The starting design is a 91-residue minibinder that finds no well-defined position against its target, an HK97 gp10 family phage protein from Actinomycetes. All structures and effects on binding described here are computed, not measured in a laboratory.

Target sequence: MEFSVDQEALRLLARAMREESDGKQLRKDLAGDLREALGPARTAVRASIMGMSSAGMSTGPSLRKSVAQKVAIQVRMSGKATGATLRTRKTPNIRGFDNAPKRLNRRRGWRHPLWGDVERWVSQLGKPNWFDDPIRRGRAAYRDAVLAAMEKTAKRIKSRVG

Starting binder sequence: MKKRKKTVTAEVDSYSRLKPFLYVVALKLVESGKDAYLLYNQERRKGSKKPRWEVILLVPGRAYYTKTDKEPRWRKKNGKLYIDVEIEVEE

Backbone model:
């Protein structure tokens, strides 16, 4: 699951910075600003999955934490993936649950042993839309933060080019 | 959301031409008097006979990203340098 803002604009800005004499520092500064700008979105999404019910799950508390830890900000300043993205990563370290972020998003729910009892199985909802709902609620604010980061970079470029 | 095209006119404060068709331009918007920044480049022409332009206009609180057939137009008037640029806006 992914969230990106103004990807095409970031690609052009990153290219412009590669042509500046101090472009390495400009890209480093922009990357830092973009991570700060997406911080509130990551927090909101992590809080969303931490609110998932885990009643009856023997590993419920650690599962939520592991999934929340796989919500990451990825910033690239070169190549095809140039931009800033909030995304979910797989959970290969969770046995039997390699893609827990996606599984917990299922509308139909999923099955697990009740309190670890392999003789008793229950169907349980994860938290459908646990990633998209907080993003949708805050999208305008997250977009504004990313635009502010780009504005700071443009001011740095202007001060250097004259 | 509806999109429409708008021409923005600005006085050029300073600029860098990083490549023949790649510009970074510091602007003062004519309408508002506020500082702005324009980055534009000619889009790569894979299979296209007509040039396209990628345009980023950074204004206070907003960025515009536009692909357009219209090259940003530079003009000199009364000893000052101006630029006209087409952007897409949402209503």
């Amino acid at each position: 699951m992914e969230f990106s803002v103004d990807q095409e604009a970031l690609r052009l800005l990153a290219r412009a910075m590669r042509e500046e004499s101090d472009g390495k520092q400009l890209r480093k500064d922009l990357a830092g600003d973009l991570r700060e700008a997406l911080g509130p979105a990551r927090t909101a999404v992590r809080a969303s999955i931490m609110g998932m019910s885990s009643a009856g799950m023997s590993t419920g508390p650690s599962l939520r934490k592991s999934v929340a830890q796989k919500v990451a900000i990825q910033v690239r300043m070169s190549g095809k993936a140039t931009g800033a993205t909030l995304r979910t990563r797989k959970t290969p370290n969770i046995r039997g649950f390699d893609n827990a972020p996606k599984r917990l998003n299922r509308r139909r729910g999923w099955r697990h042993p009740l309190w670890g009892d392999v003789e008793r199985w229950v169907s349980q909802l994860g938290k459908p839309n646990w990633f998209d709902d907080p993003i949708r609620r805050g999208r305008a604010a997250y977009r504004d933060a990313v635009l502010a980061a780009m504005e700071k970079t443009a001011k740095r470029i202007k001060s250097r080019v004259g | 959301m509806k999109k429409r095209k708008k021409t923005v006119t600005a006085e050029v404060d300073s600029y860098s031409r990083l490549k023949p068709f790649l510009y970074v331009v510091a602007l003062k918007l004519v309408e508002s008097g506020k500082d702005a920044y324009l980055l534009y480049n000619q889009e790569r022409r894979k299979g296209s006979k007509k040039p396209r332009w990628e345009v980023i206009l950074l204004v206070p609180g907003r960025a515009y990203y536009t692909k357009t057939d219209k090259e940003p137009r530079w003009r000199k008037k009364n000893g000052k340098l101006y630029i006209d640029v087409e952007i897409e806006v949402e209503e």

Each mutant is made from, and compared with, the best binder so far, called the template.

The first mutant changes Leu18 to Arg in binder strand 1, where the leucine has no assignable partner. Its predicted affinity is roughly maintained, and the edit is not kept. Arg18 forms a salt bridge with target Glu20 and hydrogen bonds to the backbone of target Ile157 and Arg160, but these plausible contacts bring no clear gain.

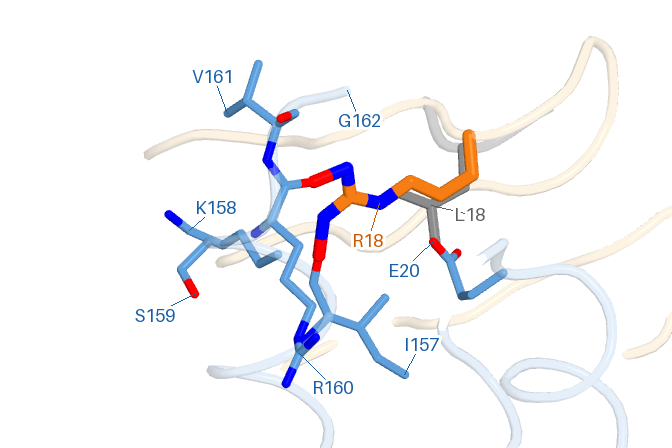
Leu18 to Arg near target Glu20, Ile157 and Arg160, with the old side chain overlaid in gray, the new one in orange and target residues in blue. In every panel, a dashed line is a polar contact in that particular model; only those that persist from model to model count as bonds in the text.

The next mutant combines Ser16 to Met in strand 1, Tyr37 to Gln in strand 3 and Gly61 to Arg in a loop, all sites without defined contacts. With these edits, binding would probably be compromised. The binder remains unplaced, so no contact explains the decline.

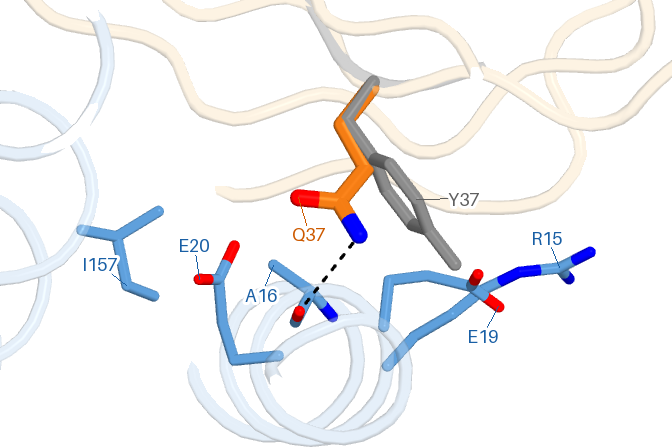
Tyr37 to Gln near target Arg15, Glu19 and Glu20, with the template overlaid on the mutant's pose.

Tyr37 to Glu, Gly61 to His and, in strand 5, Tyr65 to Lys are made on the same unplaced template. We would expect binding to be weaker than the template's. No reliable interface appears. Losing two aromatic rings may remove useful packing surface, but the edits cannot be separated.

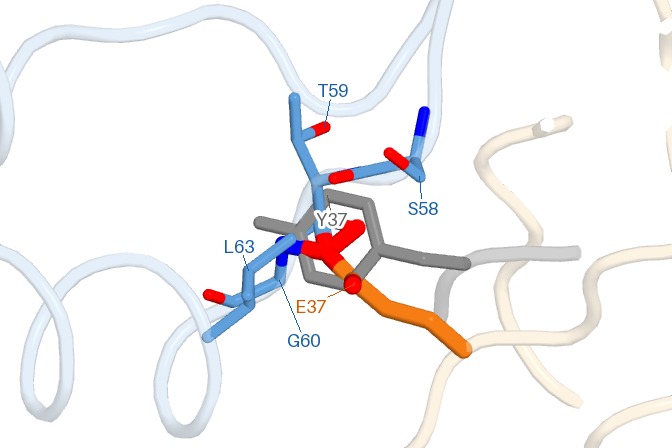
Tyr37 to Glu near target Ser58, Thr59 and Leu63, with the template overlaid on the mutant's pose.

Tyr15 to Phe in strand 1 is joined by Leu58 to Tyr and Val59 to Met in strand 4, again without known partners. Predicted affinity is essentially unaltered. These fairly mild substitutions leave the binder's position unresolved and are set aside.

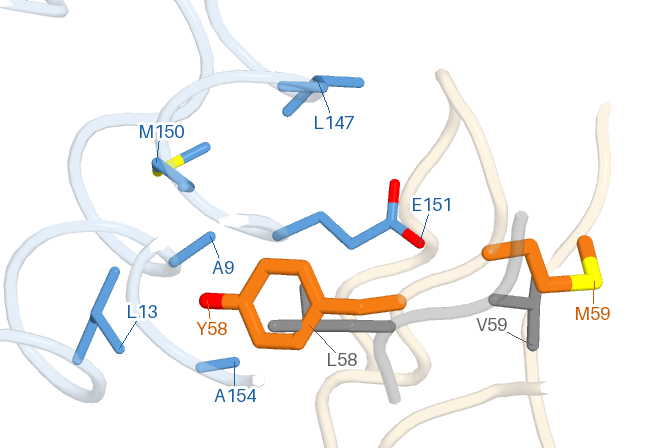
Leu58 to Tyr and Val59 to Met near target Leu147, Met150 and Glu151.

Another mutant of the starting design carries Leu18 to Thr, Tyr37 to Leu and Leu39 to Trp, the latter two in strand 3. When these are introduced, modelled binding declines. Neither design docks reliably, so the cause remains open.

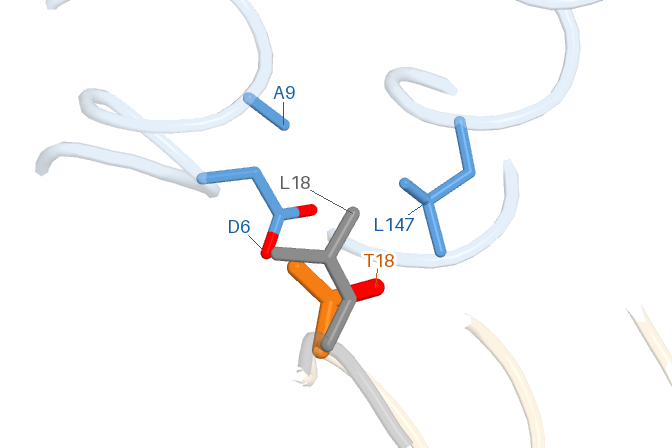
Leu18 to Thr near target Asp6, Ala9 and Leu147, with the template overlaid on the mutant's pose.

Tyr37 to Arg and the loop edit Pro60 to Lys add positive charge at two sites with no established contacts. The predicted effect on binding is unfavorable. There is again no interface to interpret, and the starting design remains the template.

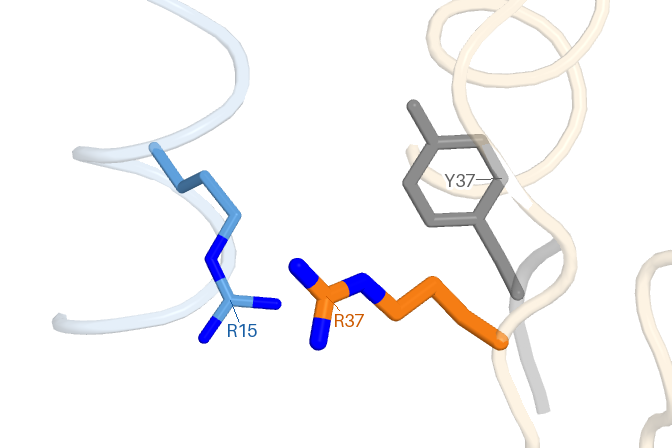
Tyr37 to Arg near target Arg15, with the template overlaid on the mutant's pose.

Leu22 to Phe in strand 2 comes with Tyr37 to Trp and Asn41 to Ile in strand 3, replacing residues with no settled partners. Predicted affinity increases greatly, and this mutant becomes the template. The binder now docks against the target's helices. Trp37 lies on target Glu151, Ala154, Lys155 and Lys158, Phe22 meets target Ala16, and Ile41 only grazes target Leu12, Arg15 and Glu19. The added nonpolar surface probably helps fix the pose, although this mutant alone cannot apportion the credit.

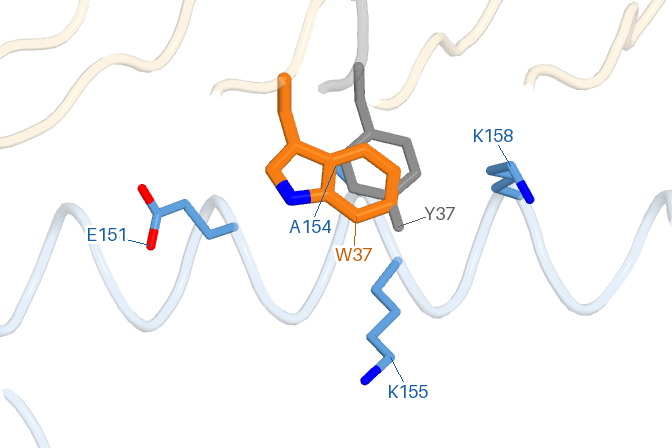
Tyr37 to Trp with target Glu151, Ala154, Lys155 and Lys158.

Ser16 to Lys replaces a serine that hydrogen bonds to the backbone of target Lys158 and rests against that residue and Val161. With this edit, binding would probably be improved, and it is carried forward. Lys16 forms a salt bridge with target Glu20 and hydrogen bonds to the backbone of target Ile157 and Arg160, while still touching Lys158. Binder Phe22 also gains contact with target Glu19. Lysine's reach and charge appear to suit an acid lying beside exposed carbonyls at a helix end.

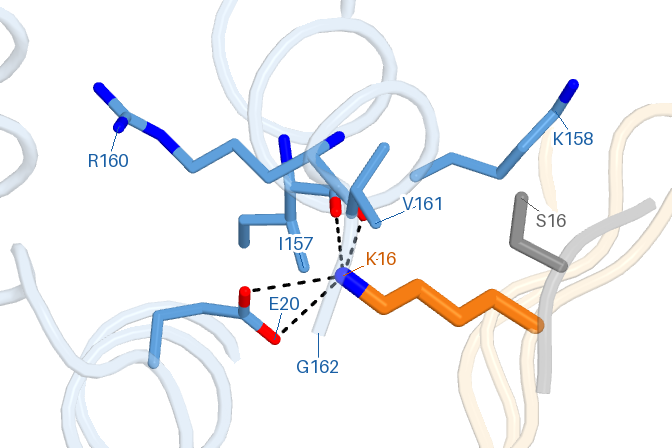
Ser16 to Lys with target Glu20, Ile157, Lys158 and Arg160.

Trp37 to Thr exchanges the ring that covers target Glu151, Ala154, Lys155 and Lys158 for a small polar group. We would expect binding to be far weaker than the template's. Thr37 makes only a hydrogen bond to Glu151, and binder Leu58 loses its packing against target Leu147 and Glu151. This single edit shows the importance of Trp37, whose broad indole probably fits over the small alanine and against the aliphatic stems of the charged residues around it.

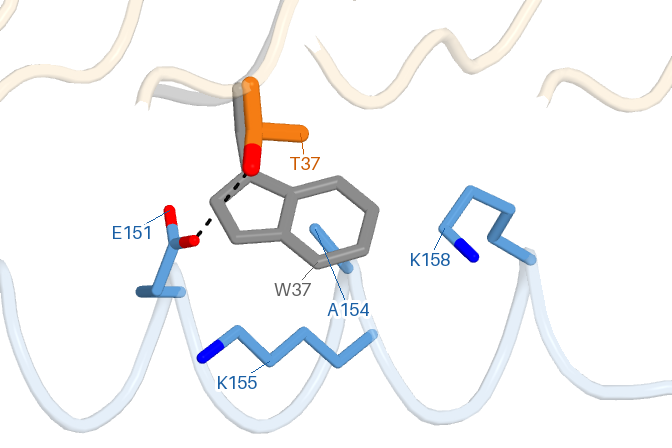
Trp37 to Thr with target Glu151, Ala154, Lys155 and Lys158.

Phe22 to Leu, Trp37 to Ile and Glu54 to Ala are made together. In the template, Phe22 touches target Leu12, Arg15, Ala16 and Glu19, Trp37 covers the patch around target Ala154, and Glu54 in strand 4 forms a salt bridge with target Arg15. Predicted affinity is severely compromised. The binder no longer holds a defined position, which is consistent with the loss of the indole, though the other edits may contribute.

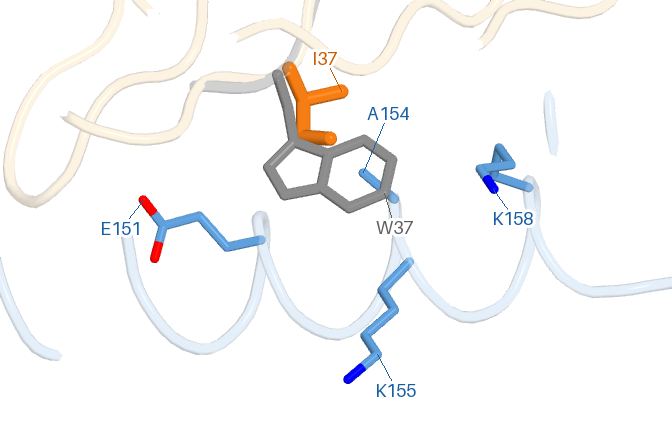
Trp37 to Ile, overlaid on the template's pose, with target Glu151, Ala154, Lys155 and Lys158.

Phe22 to Leu is then made alone, replacing the ring that lies against target Leu12, Arg15, Ala16 and Glu19. When it is introduced, modelled binding declines. Leu22 retains only Ala16 and Glu19, and binder Val24 loses contact with target Lys158. Leucine seems to fit this spot less well, and may alter how the rest of strand 2 sits.

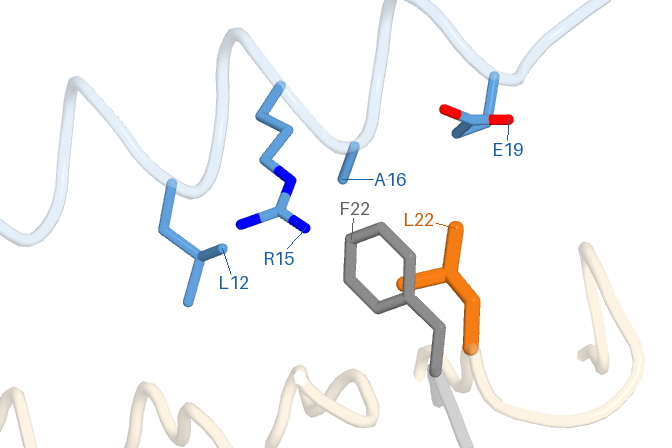
Phe22 to Leu with target Leu12, Arg15, Ala16 and Glu19.

Ile41 to Thr and Glu54 to Pro alter two partners of target Arg15, one packing against it and the other pairing with its charge. The predicted effect on binding is about neutral, and the template stays. Both new residues merely brush target Leu12 and Arg15, which suggests that the original contacts, salt bridge included, contribute little.

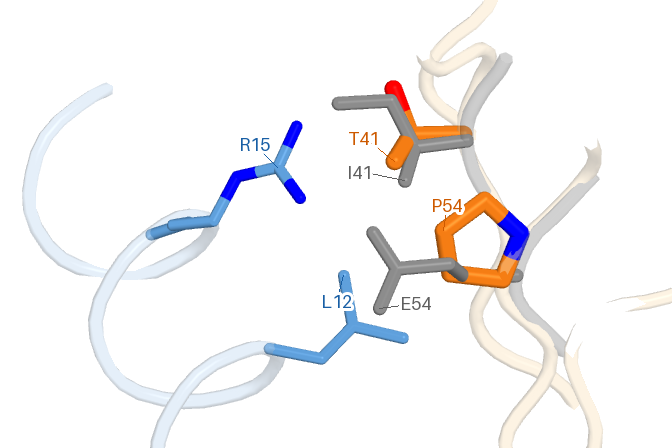
Ile41 to Thr and Glu54 to Pro with target Leu12 and Arg15.

Phe22 to Gly removes the ring from target Leu12, Arg15, Ala16 and Glu19, while Ile56 to Leu reshapes a strand 4 residue touching target Ala9, Leu12 and Leu13. Predicted affinity increases, and both edits enter the template. Gly22 makes no lasting contact, and Leu56 keeps Ala9 and Leu13. Binder Val24 gains target Ala154, and binder Leu39 gains target Leu12 and Ala16. Meanwhile, binder Leu18 leaves target Ile157, and binder Lys19 loses its salt bridge with target Glu19. Removing the side chain at position 22 may let its neighbors settle closer in a way that leucine there does not, but Leu56 could equally account for the gain.

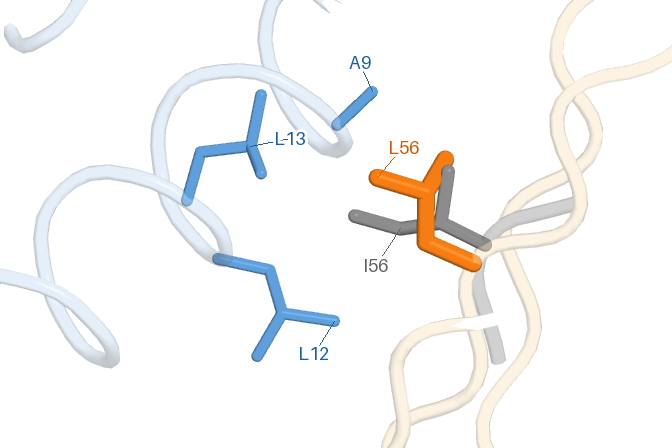
Ile56 to Leu with target Ala9, Leu12 and Leu13.

Leu39 to Gly and Leu58 to Phe change one leucine resting on target Leu12 and Ala16 and another on target Leu147, Met150 and Glu151. With these edits, binding would probably be greatly compromised. Gly39 scarcely reaches Leu12, while Phe58 meets target Met150, Glu151 and Ala154. The binder shifts, its Ser14 loses a hydrogen bond to target Lys158, and its Lys16 loses contacts with target Ile157 and Lys158. A gap at position 39, extra bulk at 58, or both may be responsible.

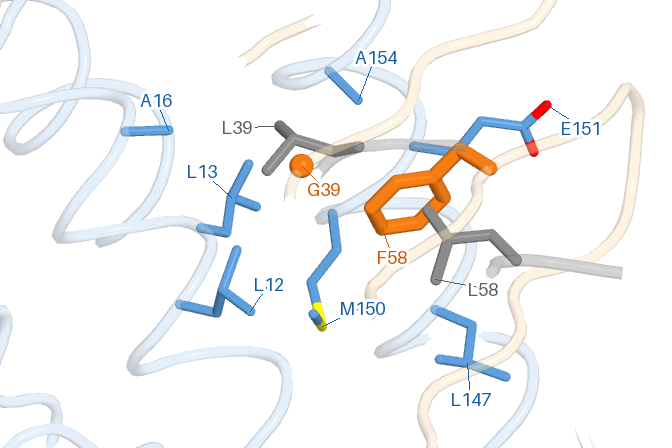
Leu39 to Gly and Leu58 to Phe with target Leu12, Ala16, Leu147, Met150 and Glu151.

Leu39 to Pro changes only the leucine on target Leu12 and Ala16. We would expect binding to be much weaker than the template's. Pro39 touches the same residues, yet the binder moves, and its Ser14 and Lys16 again lose their hold on target Lys158. Proline is shorter and lacks the backbone NH used in strand pairing, so it may both reduce packing and distort the sheet.

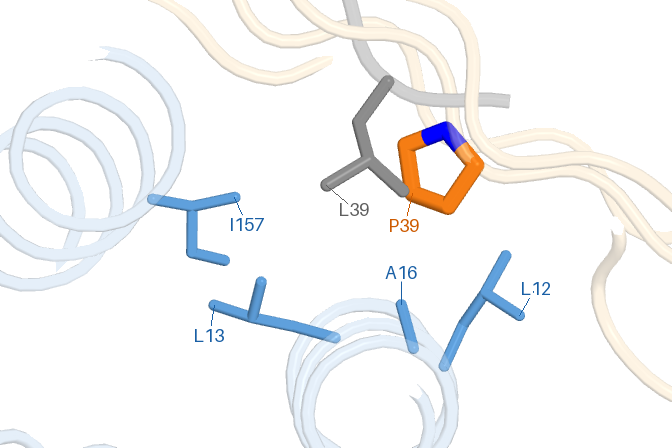
Leu39 to Pro with target Leu12, Leu13, Ala16 and Ile157.

Val24 to Glu and Ala26 to Tyr in strand 2 accompany Ala63 to Asn in strand 5. Val24 sits against target Ala154, Ile157 and Lys158, Ala26 touches Lys158, and Ala63 skims target Asp6, Leu147 and Met150. Predicted affinity is sharply reduced. Tyr26 hydrogen bonds to the Lys158 backbone and Asn63 to Asp6, but the pose shifts, Glu24 lies near the like charge of target Glu20, and binder Ser14 and Lys16 lose contacts. Placing an acid in a nonpolar contact is a plausible cause, though it is not tested alone.

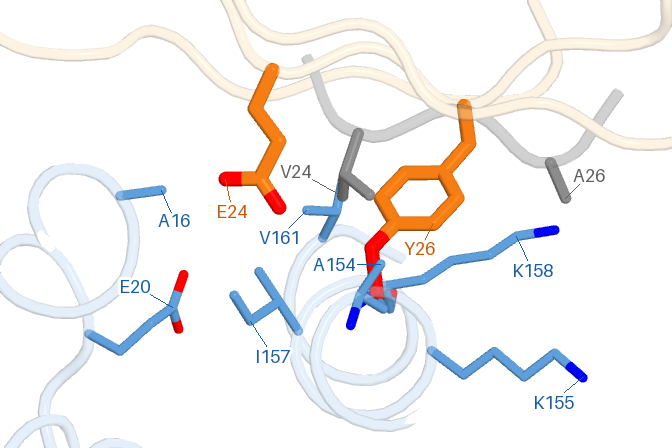
Val24 to Glu and Ala26 to Tyr with target Glu20, Ala154, Ile157 and Lys158.

The best design overall carries Ser16 to Lys, Leu22 to Gly, Tyr37 to Trp, Asn41 to Ile and Ile56 to Leu. It has a confidently modelled interface and is predicted to bind far better than the starting design.

Final binder sequence: MKKRKKTVTAEVDSYKRLKPFGYVVALKLVESGKDAWLLYIQERRKGSKKPRWEVLLLVPGRAYYTKTDKEPRWRKKNGKLYIDVEIEVEE

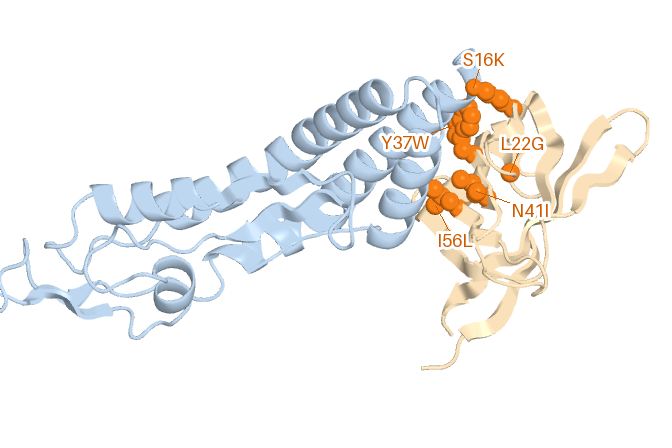
The final complex, with the target in pale blue, the binder in pale orange and side chains that differ from the start as orange spheres.

For this target, the predictions favor a sheet that lays nonpolar side chains across the helical surfaces around target Leu12 and Ala154. Single edits give the clearest support to a broad tryptophan at binder position 37, a leucine at 39 over target Leu12 and Ala16, and a lysine at 16 reaching target Glu20 and the nearby backbone. Binder Val24, Leu56 and Leu58 complete the aliphatic surface, although their separate contributions are unresolved. Position 22 can do without a side chain when paired with Leu56, and positions 41 and 54, facing target Arg15, appear tolerant.

The predictions disfavor smaller side chains at 37, proline at 39, and leucine in place of phenylalanine at 22. On the less direct evidence of combined edits, they also argue against glycine at 39 and an acid at 24, and suggest that new hydrogen bonds do not make up for disturbed central packing.